Interviewer: An arginine sits on an exposed strand of our target, nicotinamide-nucleotide amidase from Micrococcales.

The target is: MREPAARDVVHVLTERGRTVATAESLTGGLVCAALTEVPGSSAVVRGGVVAYATEVKAAVLGVDGELLARGGAVQGEVAAQLAEGVRRVLGADVGLATTGVAGPAEQDGQPVGRVFVAVARPEGTTLRQLDLSGDRAAIREQTVSAVLALTHSLEG

The starting minibinder is: QLDFSLLSDKVKFKLKERKGEPILYIQPKEELSEEDKKIMYKIGKEFKKEFGGKVVYVEPNIKIN

In silico complex, binder last:
Amino acid sequence: MREPAARDVVHVLTERGRTVATAESLTGGLVCAALTEVPGSSAVVRGGVVAYATEVKAAVLGVDGELLARGGAVQGEVAAQLAEGVRRVLGADVGLATTGVAGPAEQDGQPVGRVFVAVARPEGTTLRQLDLSGDRAAIREQTVSAVLALTHSLEG
Amino acid sequence: QLDFSLLSDKVKFKLKERKGEPILYIQPKEELSEEDKKIMYKIGKEFKKEFGGKVVYVEPNIKIN
């Protein structure tokens, strides 16, 4: 399984002299894996944090604890803070974040397929909501593609 | 420097604070032209420069409370 957008992201970040890190929940490390499959990615990929448990988002990446207590992990503001947090923690220029409901059950009052992705850059953080279809694997894969495509569009 | 009037009919601006840090949310009401995107990003850049805060660019369909 290949993510063509990952090659594009590694390429454009290499050209710009920028590094990237990932903060992943529902994707479980798949964004970072897609990036590291690209030859030469070690020049730009700092790493990733799989902040799968809600409390890890606060403890490791500095997501606001009251925000999490009020609405859970599946919120746009949580995605934005995850992206900013992983930039700081791993010392990257660009932080990617994913959080959402892969299913089969709803989570945090959100329907299956509701996903937030964020891309944090020196210029600011861009936040996008996705409403995805398919099973758990399809939702995870579409999320990877979407956050990489968003990164490429912002950095290209 | 900051001129919100350039995009006031096309973009919603919300200023919030998180633990003493100002955060400017910039949300287009609809998709912007490439030129209006450049103006939007310039406003965000000037905000960060003047206030040291964060900027979050938000798609039109996301609710910001």

How do they meet?

Designer: The binder's third strand pairs with the target's Thr125 and Leu127, beside that arginine, Arg128. All structures and binding effects here come from computation, with nothing measured experimentally.

Interviewer: The first round changes the binder's valine 56 to serine and glutamate 59 to glycine. What happens?

Designer: Val56 grazes target Thr125 and Leu127; Glu59 forms a salt bridge with Arg128. The variant is predicted to bind worse. Glycine keeps the backbone bond to Leu127 but loses the bridge, a likely cost.

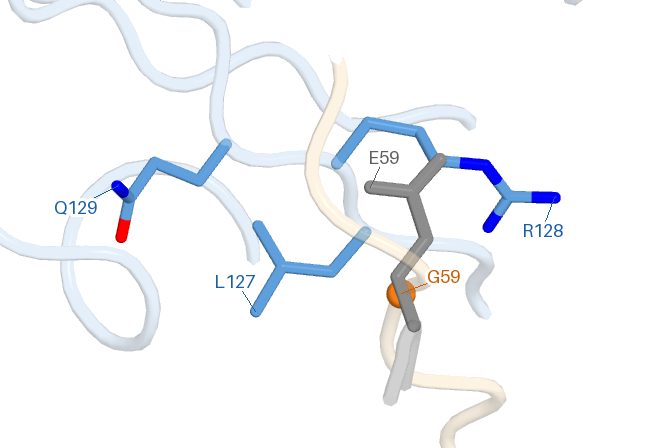
Glutamate 59 to glycine, old side chain gray and new orange, with target Leu127, Arg128 and Gln129 in blue. Here and below, any dashes link polar atoms that lie close in one sampled model; only those that persist from model to model count as bonds in the text.

Interviewer: Tyrosine 25 to arginine and tyrosine 57 to leucine?

Designer: Tyr25 hydrogen-bonds to target Glu77; Tyr57 pairs with the target strand. These replacements are expected to reduce affinity sharply. Arg25 bridges to Glu77 and pairing persists, but the binder shifts and its Ile62 leaves Leu127 and Gln129, perhaps outweighing the new attraction.

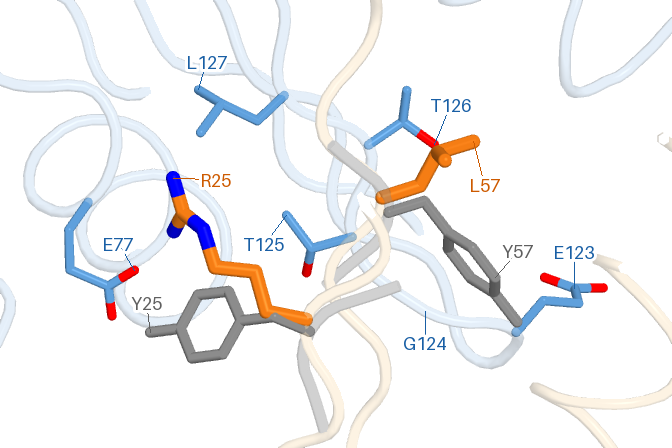
Tyrosine 57 to leucine and tyrosine 25 to arginine, with target Glu77, Thr125 and Leu127.

Interviewer: Methionine 40 to lysine and lysine 48 to arginine?

Designer: Met40 has no lasting target contact; Lys48 bonds to target Pro122's backbone. This design is predicted to bind better and becomes the running best. Arg48 lies against target Glu123 and bonds to its backbone, plausibly helping, though Lys40 could contribute indirectly.

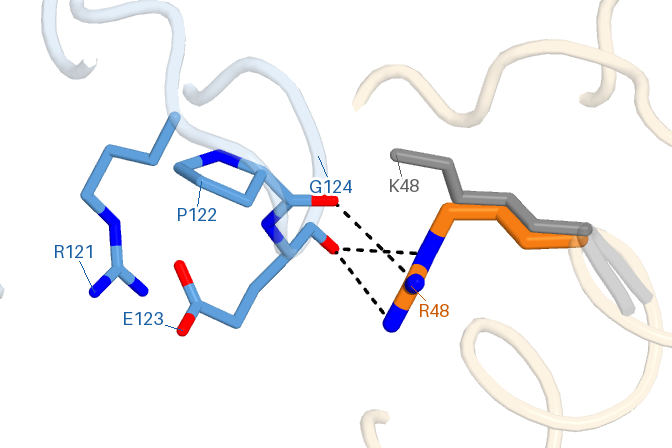
Lysine 48 to arginine, with target Pro122 and Glu123.

Interviewer: Lysine 16 to asparagine and glutamate 59 to tryptophan?

Designer: The originals form salt bridges with target Glu77 and Arg128, respectively. Replacing them is predicted to weaken binding. Tryptophan covers target Thr126, Arg128 and Leu150, and binder Arg18 picks up Glu77, apparently too little to repay both lost bridges.

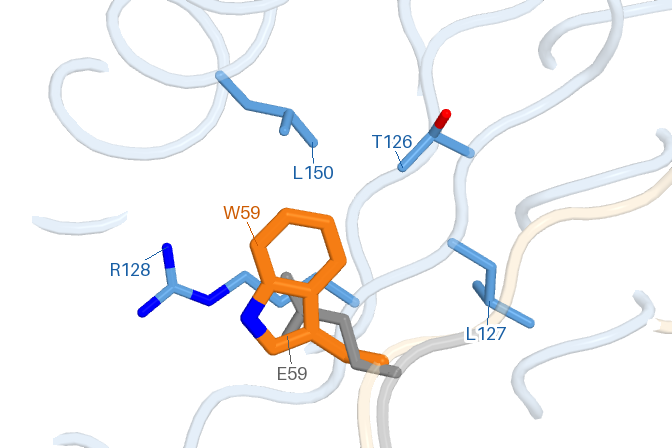
Glutamate 59 to tryptophan, with target Thr126, Arg128 and Leu150.

Interviewer: Tyrosine 25 to histidine and valine 56 to methionine?

Designer: Tyr25 bonds to target Glu77, while Val56 brushes Ala80, Glu84 and the target strand. The pair is expected to reduce affinity. Methionine adds no firm contact, and histidine, probably too short, loses Glu77.

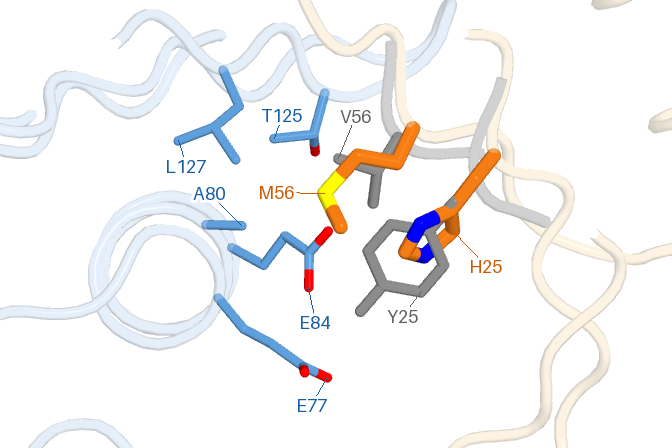
Valine 56 to methionine and tyrosine 25 to histidine, with target Glu77, Ala80 and Thr125.

Interviewer: Glutamate 21 to isoleucine and isoleucine 62 to valine?

Designer: Glu21 has no steady target partner; Ile62 rests on target Phe116 and Leu127 through Gln129. The round is predicted to strengthen binding, so both carry forward. Valine touches the same residues and Ile21 none, leaving the gain unexplained.

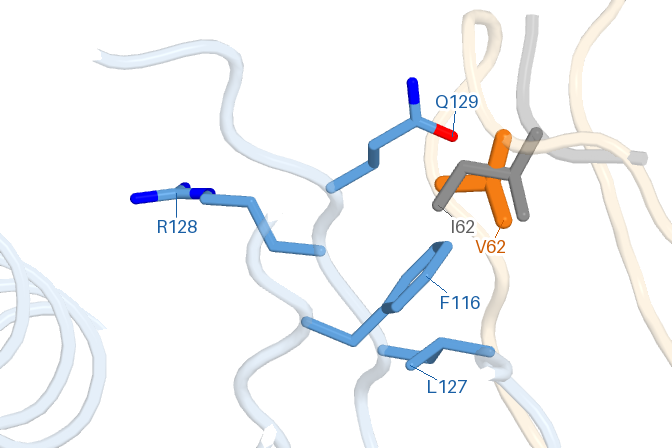
Isoleucine 62 to valine, with target Phe116, Leu127 and Gln129.

Interviewer: Glutamate 30 to lysine and glutamate 46 to aspartate?

Designer: Neither glutamate engages the target. Predicted binding is about unchanged, and the running best stays. The new residues also lack target partners, which may be why.

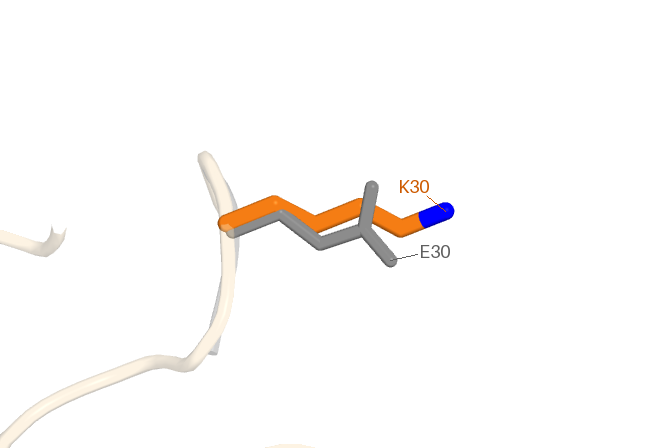
Glutamate 30 to lysine, with no target residue close enough to draw.

Interviewer: Glutamine 27 to histidine and lysine 37 to glutamate?

Designer: Neither original touches the target consistently. Together the replacements are expected to enhance affinity, and both are kept. They make no steady contact themselves, but binder Asn61 and Lys63 gain hydrogen bonds to target Gln129, suggesting an indirect benefit, although Lys63 nears the positive target Arg114.

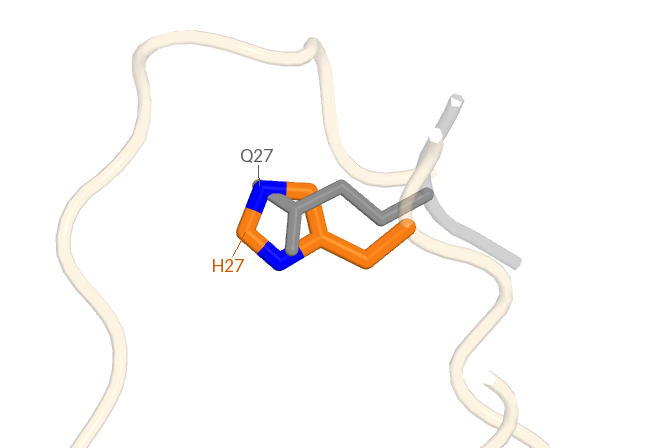
Glutamine 27 to histidine, with no target residue within drawing range.

Interviewer: Tyrosine 25 to serine and valine 56 to isoleucine?

Designer: Tyr25 leans on and bonds to target Glu77; Val56 only skims the surface. This version is predicted to bind worse. Isoleucine still skims, while little serine loses Glu77, echoing histidine and suggesting that reach matters.

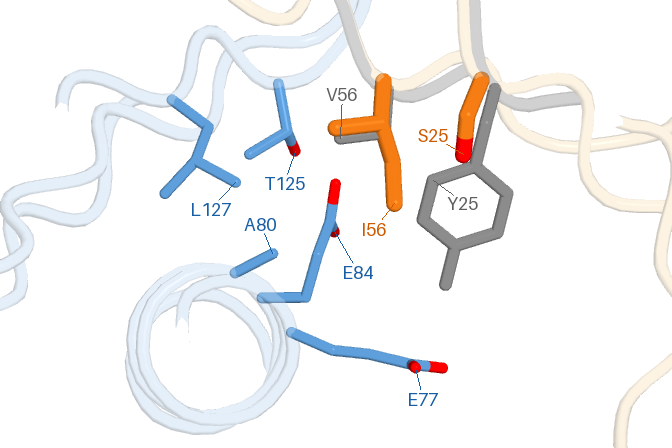
Valine 56 to isoleucine and tyrosine 25 to serine, with target Glu77, Ala80 and Leu127.

Interviewer: Lysine 40 to tyrosine and valine 62 to isoleucine?

Designer: Lys40 lacks a target partner; Val62 sits against target Leu127 through Gln129. The combination is predicted to weaken binding greatly. Tyr40 stays unengaged and isoleucine adds target Phe116, but binder Val58 loses Leu127 and Asn61 its Gln129 bond. Extra bulk may displace the loop, though either replacement could be responsible.

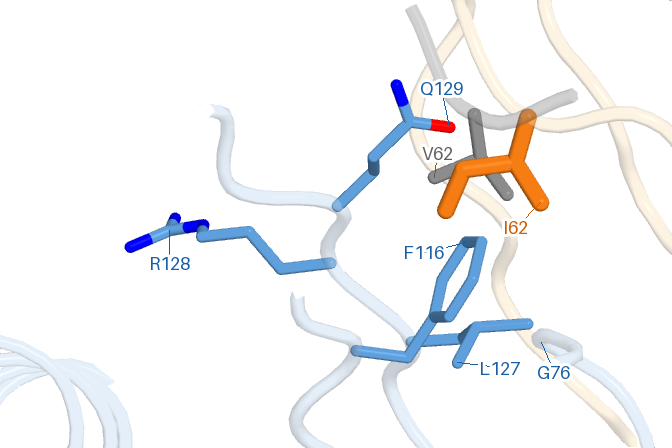
Valine 62 to isoleucine, with target Phe116, Leu127 and Gln129.

Interviewer: Arginine 48 to methionine and valine 55 to histidine?

Designer: Arg48 holds target Glu123, and Val55 pairs with Thr125's backbone. The result is predicted to bind far worse. No reliable arrangement emerges, so losing arginine's hydrogen bond or disturbing the strand are only possible causes.

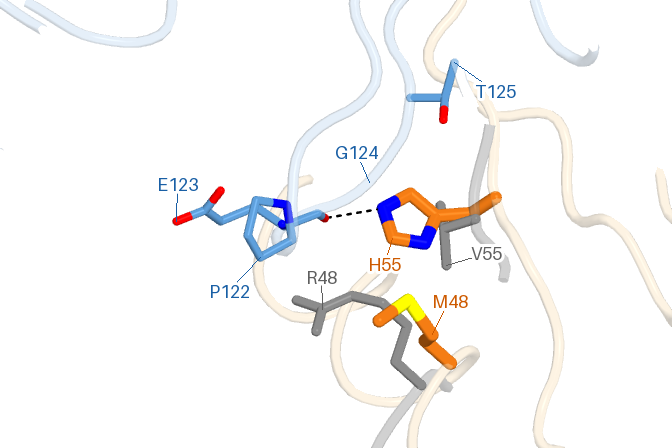
Valine 55 to histidine and arginine 48 to methionine, with target Glu123 and Thr125.

Interviewer: Lysine 54 to methionine and valine 62 to lysine?

Designer: Lys54 grazes target Glu84; Val62 nestles against the target strand. This round is expected to reduce affinity. Methionine settles onto Glu84, but Lys62 disengages, perhaps because a positive charge suits neither greasy Leu127 nor Arg128.

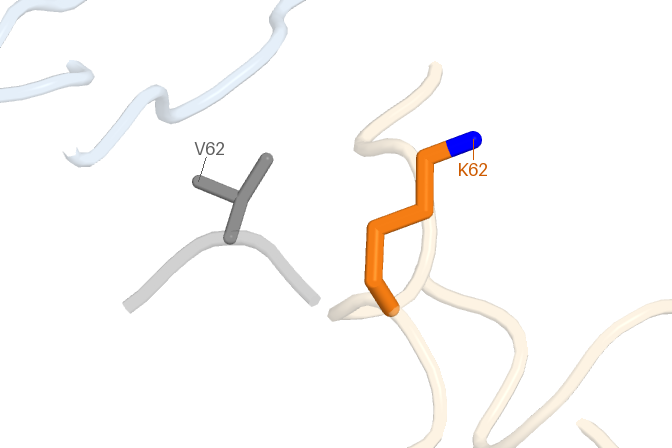
Valine 62 to lysine, the old binder overlaid on the new pose, with no target residue near enough to draw.

Interviewer: Valine 58 to leucine and valine 62 to histidine?

Designer: Both valines touch target Leu127, with Val62 also reaching Arg128 and Gln129. Much worse binding is predicted. Both newcomers meet Leu127, and histidine also target Phe116, but binder Glu59 loses its backbone bond. Larger side chains may pry the strands apart.

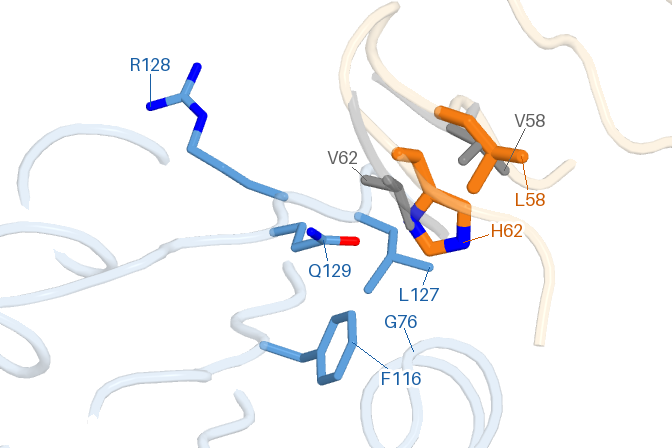
Valine 62 to histidine and valine 58 to leucine, with target Phe116 and Leu127.

Interviewer: Tyrosine 57 to glutamine and glutamate 59 to tyrosine?

Designer: Both originals pair with the target strand, Tyr57 also covering its Gly124 and Glu59 bridging to Arg128. The change is expected to reduce affinity severely. The binder's placement becomes uncertain, possibly because ring packing and charge pairing go together.

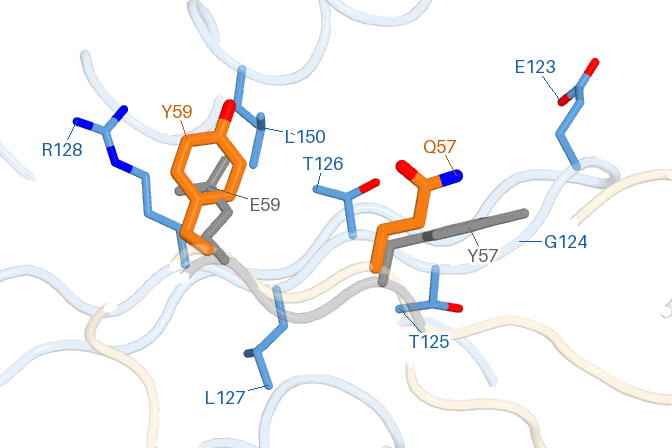
Glutamate 59 to tyrosine and tyrosine 57 to glutamine, with target Gly124, Leu127 and Arg128.

Interviewer: Histidine 27 to glutamine and glutamate 59 to aspartate?

Designer: His27 makes no steady contact; Glu59 holds target Leu127 and Arg128. These replacements are predicted to weaken binding. Aspartate preserves those contacts, but the bonds to target Gln129 vanish. They arrived in the round introducing His27, hinting at an indirect role that neither round isolates.

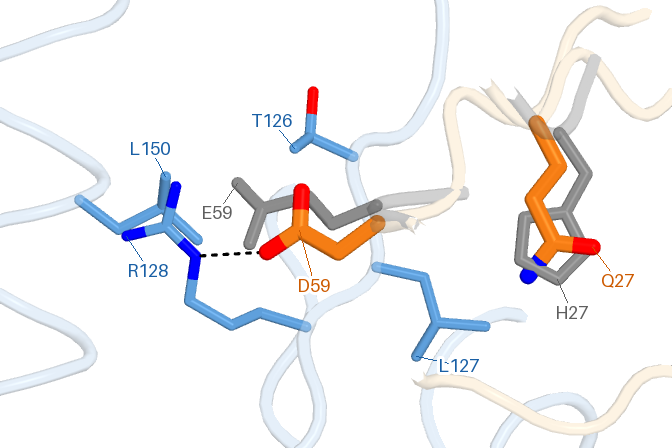
Glutamate 59 to aspartate and histidine 27 to glutamine, with target Leu127 and Arg128.

Interviewer: Valine 58 to isoleucine and lysine 63 to aspartate?

Designer: Val58 touches target Leu127; Lys63 bonds through its backbone to Gln129, near Arg114. Expected affinity is about the same, so neither is kept. Packing and bond persist while the like-charge encounter disappears, suggesting it costs little.

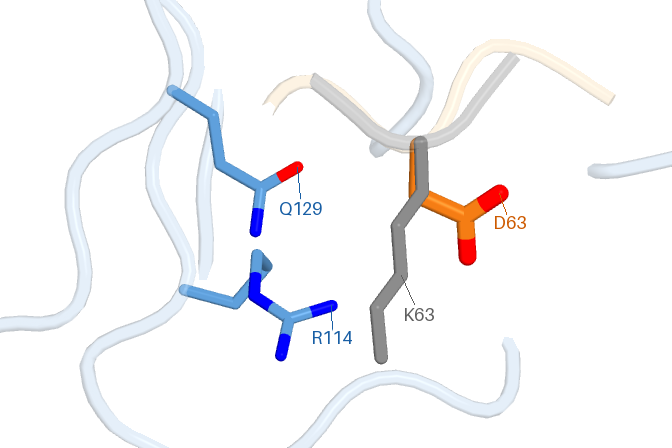
Lysine 63 to aspartate, with target Arg114 and Gln129.

Interviewer: Arginine 48 to aspartate and glutamate 59 to glutamine?

Designer: The originals engage target Glu123 and Arg128, respectively. This design is predicted to bind much worse. Aspartate merely brushes target Pro122, and glutamine keeps its packing without the salt bridge. Poorer charge matching at both sites probably contributes.

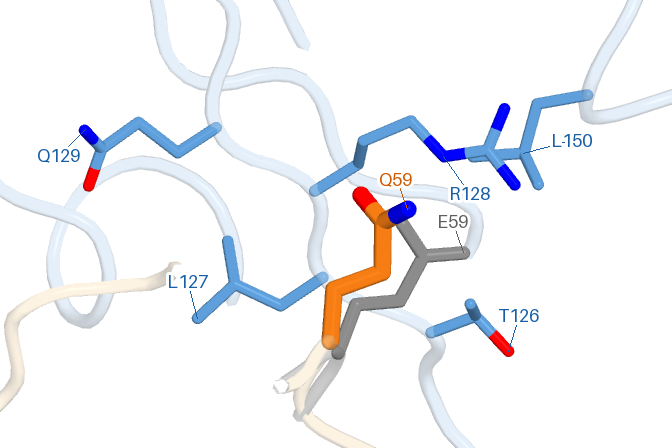
Glutamate 59 to glutamine, with target Leu127 and Arg128.

Interviewer: Which design is best overall?

Designer: The one from round eight, carrying Ile21, His27, Glu37, Lys40, Arg48 and Val62. It is predicted to bind far better than the start, with a confidently modelled interface.

Its sequence is: QLDFSLLSDKVKFKLKERKGIPILYIHPKEELSEEDEKIKYKIGKEFRKEFGGKVVYVEPNVKIN

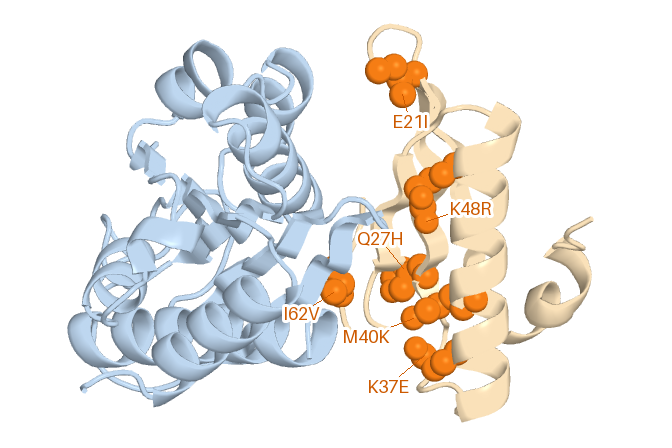
The final complex, target pale blue and binder pale orange, with side chains that differ from the start as orange spheres.

Interviewer: What does this target want from a binder?

Designer: The predictions favor backbone pairing from binder positions 55, 57 and 59 to target Thr125 and Leu127, with valine at 55 and tyrosine at 57. Around that, they favor glutamate at 59 for target Arg128, arginine at 48 for Glu123, and binder Tyr25 and Lys16 for Glu77. Compact branched side chains suit the Leu127 patch: valine at 62, and valine or isoleucine at 58.

Since replacements come in pairs, these preferences are inferences. They argue against removing the acid at 59 or the positive charge at 48, shortening 25, and adding bulk or charge at 62.